Substitutions in an antibody against a mycobacterial DUF4333 protein

The target is a DUF4333 domain-containing protein from Mycobacteriaceae: MMRVRVGAAVLMGLVALSPAACSSKTTVKSDDAAKQVVKLVSDQNKFTPTDVKCPSDVEATKGAQFDCHFTGPRKVQYVAHMKIVKVDGERITCDIKVEKAP

The starting binder is an antibody Fv: VH: EVQLVQSGAEVKKPGASVKVSCKASGYTFTDYAIHWVRQAPGQGLEWIGGISLDLELEFYRRKFQGRVTMTADTSTSTVYMELSSLRSEDTAVYYCARDLDDNYVFAYWGQGTLVTVSS VL: DVQVTQSPSSLSASVGDRVTITCRSSESLDNDYRPSGLSWYLHKPGKAPQLLIYEASKLQSGVPDRFSGSGSGTDFTLTISSLQPEDFATYYCQQNFFSPPTFGQGTKVEIK

Co-folded model of the target and the binder:
Amino acid sequence: MMRVRVGAAVLMGLVALSPAACSSKTTVKSDDAAKQVVKLVSDQNKFTPTDVKCPSDVEATKGAQFDCHFTGPRKVQYVAHMKIVKVDGERITCDIKVEKAP
Amino acid sequence: EVQLVQSGAEVKKPGASVKVSCKASGYTFTDYAIHWVRQAPGQGLEWIGGISLDLELEFYRRKFQGRVTMTADTSTSTVYMELSSLRSEDTAVYYCARDLDDNYVFAYWGQGTLVTVSS
Amino acid sequence: DVQVTQSPSSLSASVGDRVTITCRSSESLDNDYRPSGLSWYLHKPGKAPQLLIYEASKLQSGVPDRFSGSGSGTDFTLTISSLQPEDFATYYCQQNFFSPPTFGQGTKVEIK
């Protein structure tokens, strides 16, 4: 049985995201978030995920949290825990922690 | 007791490849990642990459991508690092290290393997 | 890549001295969601490095409590409260908050 390790991570870092101003609120562009997850993973691995899914309609505010999911080699499922640490005009700075999905 | 035991020193010519082994004992081999860190003469420590055995995933520092391959043999509890197209600046002591909790904290280390690249 | 820089590069000390070594990062190594990603190692010639401190201040199992770590954000300190003969070595800080992990250039602690 695979050991579950709370807080264990494969990749960690910060990424910049762009806001989308749609209707009455500013949100994280989900395709931009997915692209940044792809970049982080492919920069340090030989595989490039093609199925990264991030939620839509995440409000672009400090402290917002959301998870992106993707499949890695051998169909292992991964989660990228995304946490907005700064919003500065059109620049969103987001903490990323990638680990095996539960 | 966690132990990592590495293969012996190597002398190589430029352009050759080297494969260093790291045999692990004292824990469940597939529960932890194994990393490789090197130290060139007069230099500090430099992370090369690692392999997560339960995820079967390799990750490399960008400057080594294309020249380094990390593999594992679970039947012998051994990880291998192969570095190709060797240059004189690859002369270093190469260490394997076990991750503490897949967090790039290097809790246990092998004894080191000197690789010398010279004409 | 995120850089960490140690100060001083070397120092001379006597047994019993209090020694402090600093590590400065080009980027913050913690935030509201993750603890400090800063570790300290001891390295002697011909020996493997030894983990001393992780998460800025957590003492690794089997490490004497004369070693302590402190700091947050960009500034971190390793303290040896009373230097022992076996503590003459090179010390490295290492950040693991960002991928890839990176090491400081080292601080050599020599006998005075």

Binder residues are marked HC (heavy chain) or LC (light chain), and unmarked residues belong to the target. Numbering is sequential along each chain and follows no antibody scheme.

The site has a loop running from R3 through M12, a helical stretch around Q44, and strands bearing P73, Y78, K83, V85 and D95. At the start, CDR-H3 meets the loop, CDR-H2 lies against Q44, P73 and Y78, CDR-L3 reaches M12 and Q44, and CDR-L1 covers K83, V85 and D95.

All structures and binding effects here are computed and would need confirming by experiment. Each step is made on, and compared with, the reference, meaning the best design so far.

1. HC Y32->F removes a hydroxyl from a CDR-H1 residue that grazes target R5, and HC D101->W replaces an acid salt-bridged to R3. What does this do to predicted affinity? It leaves it about the same, and the reference stays. HC F32 still grazes R5, while HC W101 rests against R3. An aromatic ring can pair well with arginine, which may offset the lost bridge.

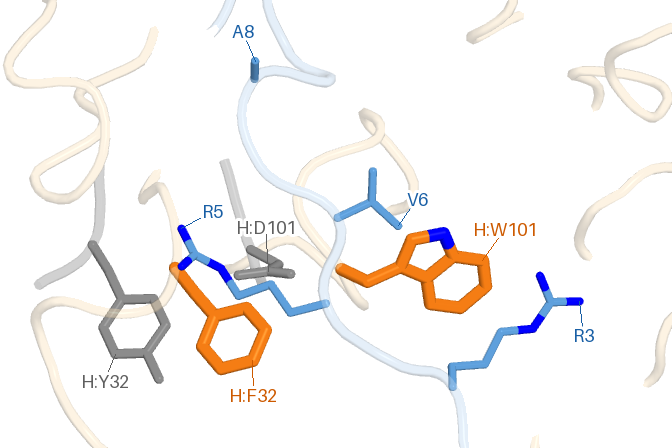
HC D101->W and HC Y32->F appear near target R3, R5 and A8, with old side chains gray, new ones orange and target residues blue. Only one of the repeated predictions is pictured each time, with dashes for its possible hydrogen bonds; the text counts only contacts that most of the models share.

2. HC D54->W enlarges a CDR-H2 residue with no lasting target contact, and HC L57->H replaces a leucine lying against target P73 and Y78. Do they push predicted affinity up or down? Far down, and both are dropped. The variant has no reliable bound arrangement. Histidine may be too polar for that hydrophobic patch, or the tryptophan too bulky for its surroundings.

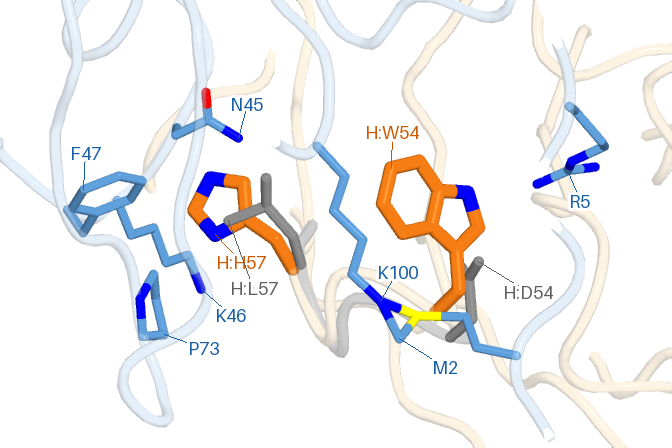
HC L57->H and HC D54->W are laid onto the reference pose, near target R5, F47, P73 and K100.

3. HC L57->S shrinks the side chain on target P73 and Y78, while HC D101->E lengthens the acid paired with R3. Is this a gain or a loss for binding? A large predicted loss, so the reference stands. The binder cannot be placed with confidence. Serine probably offers too little nonpolar surface to cover the proline and tyrosine rings, though it is not tested alone.

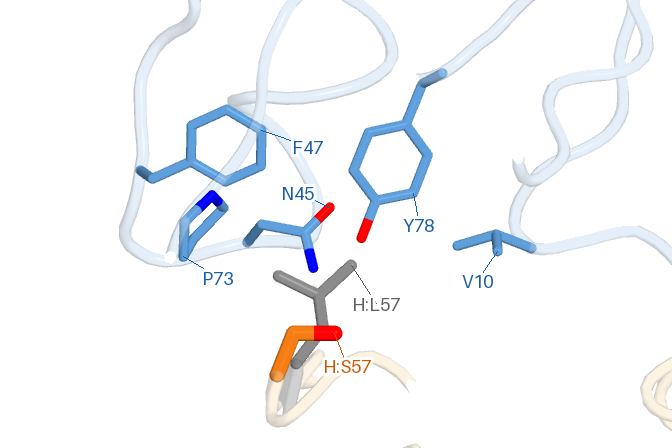
HC L57->S is laid onto the reference pose, near target F47, P73 and Y78.

4. HC L57->Y puts a ring at the contact with target P73 and Y78. LC S99->E replaces a CDR-L3 serine that touches L11 and hydrogen-bonds with M12 and Q44. Is this a worse binder than the reference? Yes, it is predicted to be far worse, and is set aside. No dependable pose emerges. Either larger side chain could crowd a close-fitting contact.

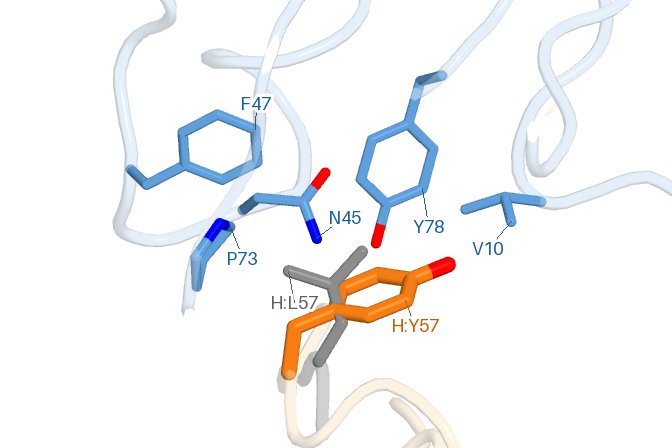
HC L57->Y is laid onto the reference pose, near target N45, P73 and Y78.

5. LC Y33->D replaces a ring resting on target K83 and V85, and LC N96->Y enlarges a CDR-L3 residue that brushes M12. Would you expect the hold to loosen? No, the modelled hold tightens, and both substitutions enter the reference. LC D33 forms a salt bridge with K83, while LC Y96 has no stable target contact. The pose shifts: HC L55 and HC E56 gain backbone hydrogen bonds to Y78, HC L55 moves from K100 to E99, and HC E56 loses its bridge to R74. The gain could come from the new charge pair or from this reseating, and neither substitution can be credited alone.

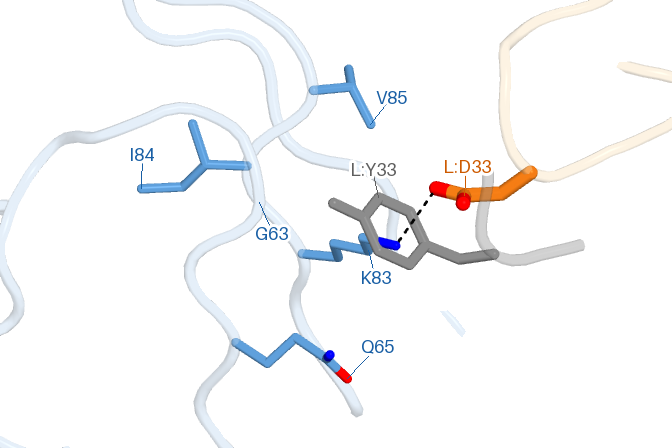
LC Y33->D is shown with target G63, K83 and V85.

6. In CDR-H2, HC S52->L enlarges a residue that skims target V10, and HC F59->N removes a ring lying on V10 and Q44. What happens to predicted affinity? It falls, and neither is kept. HC L52 reaches A9, and HC N59 touches and hydrogen-bonds to Q44 but leaves V10. The polar bond may not repay the lost aromatic surface, although the leucine could also contribute.

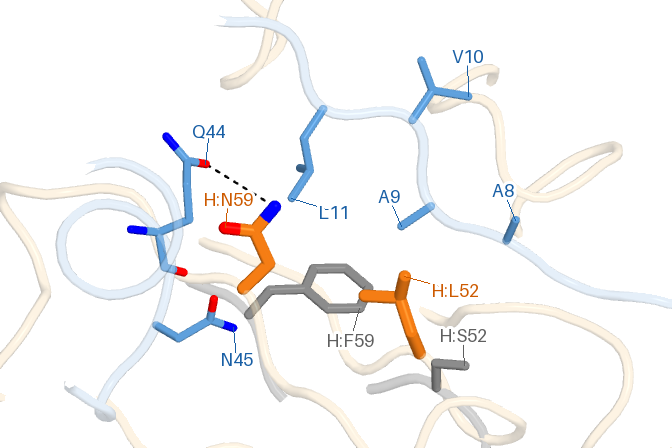
HC F59->N and HC S52->L are shown with target A9, V10 and Q44.

7. HC D101->E and LC S36->G alter residues that have no persistent target contact in this reference. Does computed affinity go up or down? Neither, it seems, so the reference is unchanged. HC E101 forms a salt bridge with R5, and LC G36 stays clear of the target. The bridge may be worth little because both charges must give up water to form it.

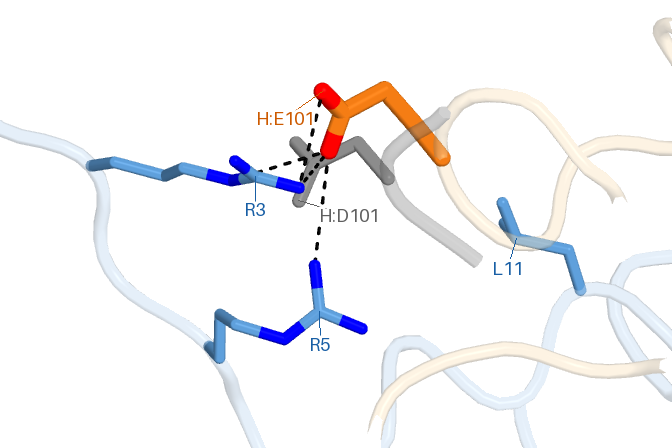
HC D101->E is shown with target R3, R5 and L11.

8. HC L57->Y replaces the leucine on target P73 and Y78, and LC D32->N neutralizes an acid bridged to K62. Does binding gain or lose? It is predicted to lose heavily, and the pair is discarded. There is no trustworthy pose to inspect. Tyrosine is shared with step 4, which suggests a poor fit, but losing the charge pair may matter too.

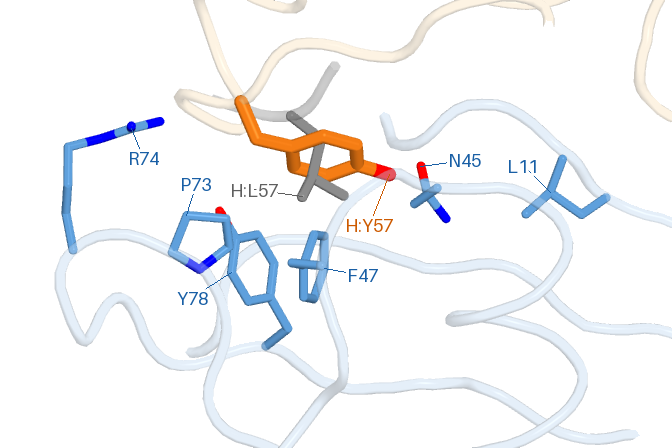
HC L57->Y is shown with target P73, R74 and Y78.

9. HC E58->P removes an acid with a salt bridge to target R74 and a backbone hydrogen bond to N45. LC S99->T adds a methyl to a residue hydrogen-bonded to Q44. Does the variant bind worse than the reference? Yes, by prediction, and it is not kept. The pose shifts, HC P58 only brushes Q44 and N45, and LC T99 pairs backbones with M12. Framework bonds from HC Q65 to D43 and HC V68 to K46 disappear. Proline lacks both a charge and a backbone NH, which plausibly unsettles this stretch.

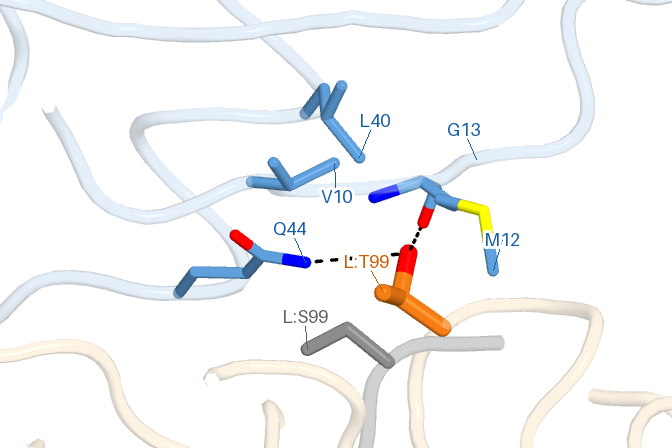
LC S99->T is shown with target V10, M12 and Q44.

10. HC E58->V puts a nonpolar residue at the link to target N45 and R74, again with LC S99->T at the Q44 contact. Should the hold loosen? Yes, the computed hold loosens, and the reference stays. HC V58 keeps the backbone bond to N45, and LC T99 bonds to M12 and Q44, but bonds from HC E56 to Y78 and HC Q65 to D43 are lost. Steps 9 and 10 both give up the R74 bridge, a plausible cause, though they also share the threonine.

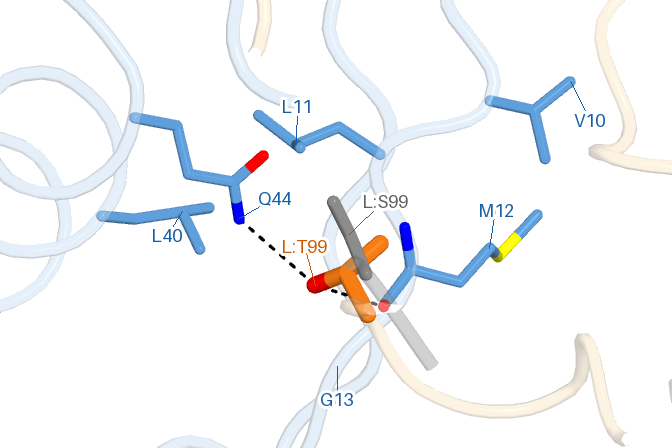
LC S99->T is shown with target L11, M12 and Q44.

11. HC E56->R reverses the charge of a residue bridged to target K100 and backbone-bonded to R74 and Y78. LC S99->Y enlarges the serine bonded to Q44. What does this do to expected affinity? It reduces it sharply, and both are dropped. The binder's placement becomes uncertain. Arginine may be repelled by R74 and K100, and tyrosine may not fit beside Q44.

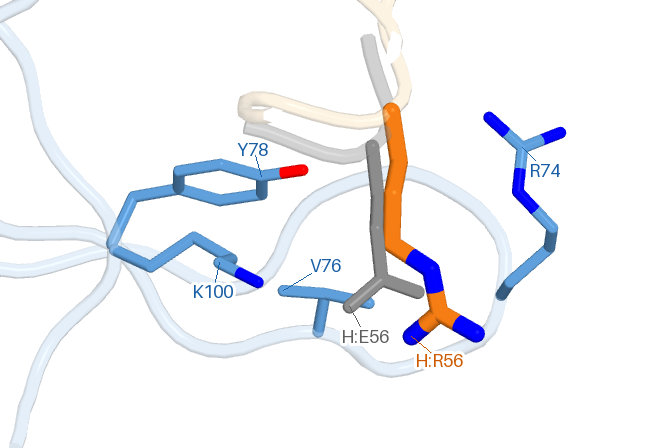
HC E56->R is shown with target R74, Y78 and K100.

12. HC N103->D adds a charge at a CDR-H3 position with no regular target contact. LC D33->Y restores the starting tyrosine in place of the acid bridged to K83. Is predicted affinity pushed up or down? Far up, and this becomes the reference, with LC Y96 retained. LC Y33 lies across K62, K83 and V85 and hydrogen-bonds to the G63 backbone, LC R34 settles against D95, and HC D103 just grazes V10. The ring probably suits the valine and the lysines' nonpolar stems, but its share of the gain cannot be separated from that of HC D103.

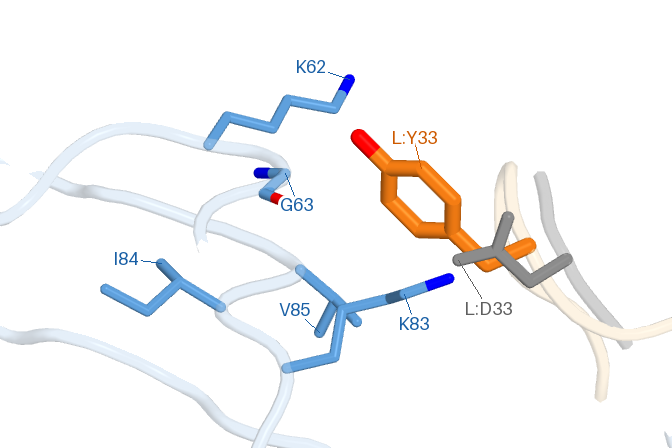
LC D33->Y is shown with target K62, G63, K83 and V85.

13. LC N31->Y replaces a residue that touches target V85 and hydrogen-bonds to D95. LC R34->Q removes an arginine that rests on V10 and forms a salt bridge with D95. Is that a gain or a loss? A large loss in modelled binding, so neither is kept. LC Y31 retains only V85, LC Q34 makes a neutral hydrogen bond to D95, and LC Y33 loses K62, G63 and V85. The original pair likely anchors CDR-L1 on D95 and so positions the tyrosine.

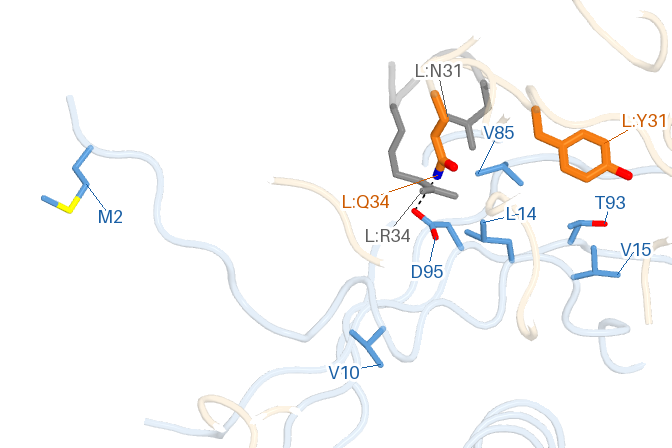
LC R34->Q and LC N31->Y are shown with target V10, V85 and D95.

14. HC Y104->R replaces a CDR-H3 ring that now only skims target Q44, and LC S99->T alters the serine hydrogen-bonded to Q44. Is the binder worse for it? No, it is predicted to bind about the same, and the reference stands. HC R104 brushes L11, and LC T99 leans on Q44. Threonine seems tolerable here, which points toward HC E58 as the source of the losses in steps 9 and 10.

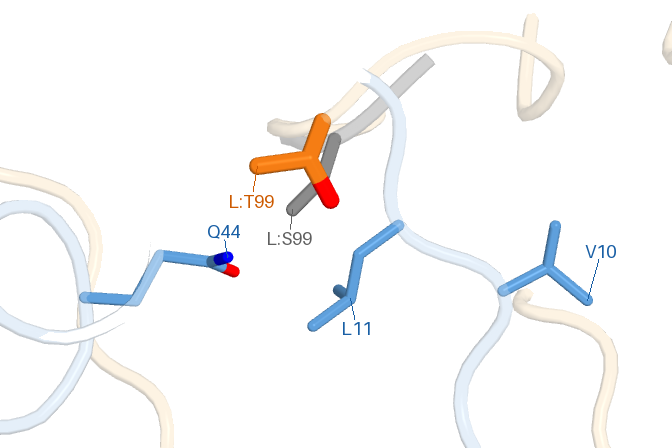
LC S99->T is shown with target V10, L11 and Q44.

15. HC F59->N removes the ring on target Q44, and LC Y33->Q removes the one spanning K62, G63, K83 and V85. Would you expect a looser hold? Yes, the predicted hold is far looser, and the variant is set aside. No convincing pose is found. Two polar amides probably cannot replace two broad aromatic contacts, though the cost of each is unknown.

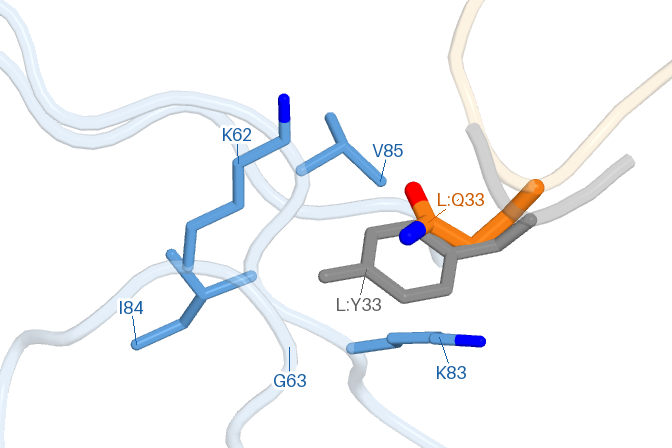
LC Y33->Q is shown with target K62, K83 and V85.

16. HC L57->Y changes the leucine on target P73 and Y78, and HC D99->V removes a CDR-H3 acid that lightly touches R5. How does computed affinity respond? It drops steeply, and the reference stays. The bound arrangement is unresolved. Tyrosine at HC position 57 fares badly with three different partners, which suggests that this patch needs the size and shape of leucine.

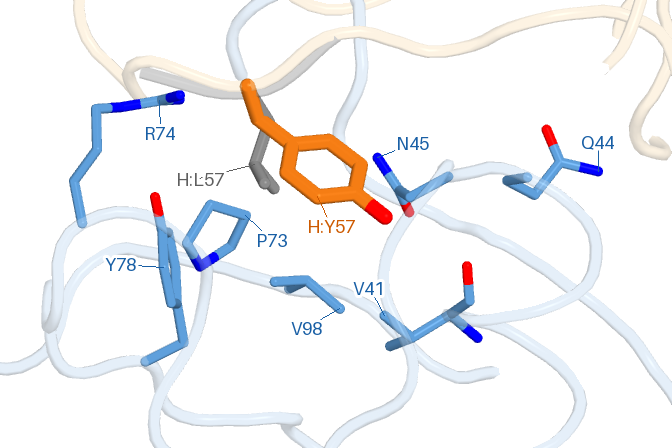
HC L57->Y is laid onto the reference pose, near target P73, Y78 and V98.

17. HC D103->L replaces the acid grazing target V10, and LC R34->K replaces the arginine that lies on V10 and pairs with D95. Does predicted affinity rise or fall? It falls a long way, and neither is kept. The variant cannot be reliably positioned. Lysine keeps the charge but lacks arginine's flat, multiply hydrogen-bonding tip, which D95 may need. Losing the HC acid could equally be responsible.

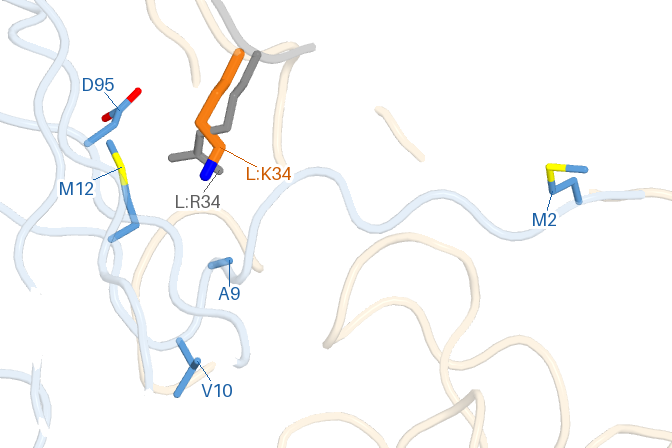
LC R34->K is shown with target V10, M12 and D95.

18. HC D54->E lengthens an acid that hardly reaches target R5 and K100, and LC Y33->D removes the ring on K62, G63, K83 and V85. Is this a gain or a loss for binding? A large predicted loss, and the reference is unchanged. HC E54 bridges to R5 and makes a backbone bond to K100, and LC D33 bridges to K83. However, LC D32 loses its packing against K62, as does LC R34 against D95. The new charge pairs may not repay the lost packing. Since LC Y33->D is part of a gain in step 5, its effect may depend on context, or its partners may drive the outcomes.

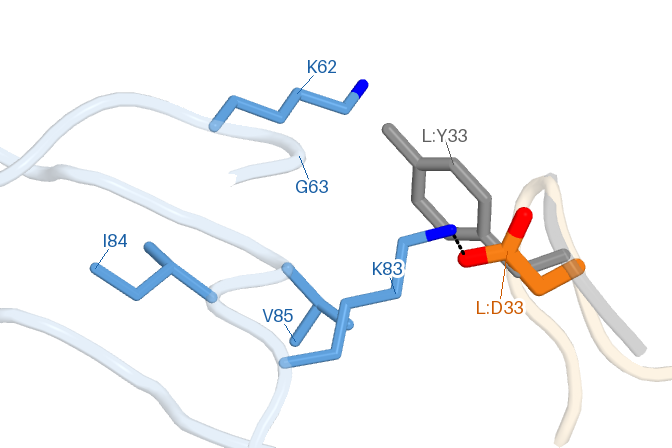
LC Y33->D is shown with target K62, G63, K83 and V85.

The best design overall comes from step 12: VH: EVQLVQSGAEVKKPGASVKVSCKASGYTFTDYAIHWVRQAPGQGLEWIGGISLDLELEFYRRKFQGRVTMTADTSTSTVYMELSSLRSEDTAVYYCARDLDDDYVFAYWGQGTLVTVSS VL: DVQVTQSPSSLSASVGDRVTITCRSSESLDNDYRPSGLSWYLHKPGKAPQLLIYEASKLQSGVPDRFSGSGSGTDFTLTISSLQPEDFATYYCQQYFFSPPTFGQGTKVEIK

It is predicted to bind far better than the start, and its interface is modelled with confidence. It differs only by HC N103->D and LC N96->Y. Neither residue makes a substantial target contact, so their own contacts do not explain the gain. They may act by changing how the loops sit.

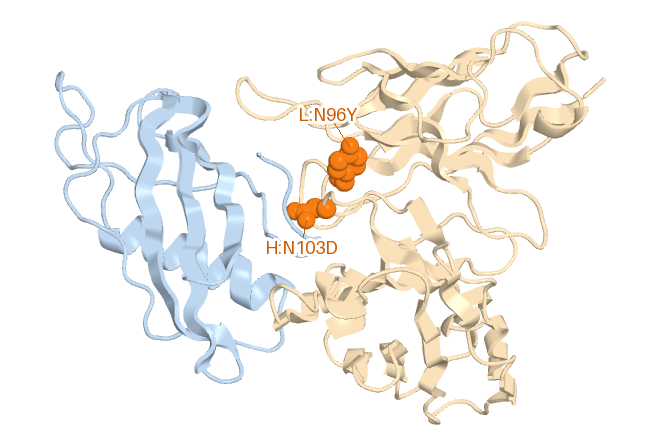
The whole final complex is shown with the target pale blue, the binder pale orange, and HC D103 and LC Y96 as orange spheres.

For this target, the predictions favor a grip carried by CDR-H2 and CDR-L1, although each preference is inferred from paired substitutions. In CDR-H2 they favor aliphatic HC L57 on target P73 and Y78, aromatic HC F59 on Q44, and acidic HC E56 and HC E58 facing K100 and R74. In CDR-L1 they favor the amide of LC N31 and the arginine LC R34 on D95, acidic LC D32 beside K62, and aromatic LC Y33 across K62, K83 and V85. They also favor keeping HC D103 and LC Y96, with a small hydroxyl side chain at LC position 99, while HC positions 101 and 104 appear more tolerant. They weigh against polar or aromatic replacements for HC L57, a positive charge facing R74 and K100, bulk at LC position 99, and giving up the final design's aromatic packing for extra polar bonds.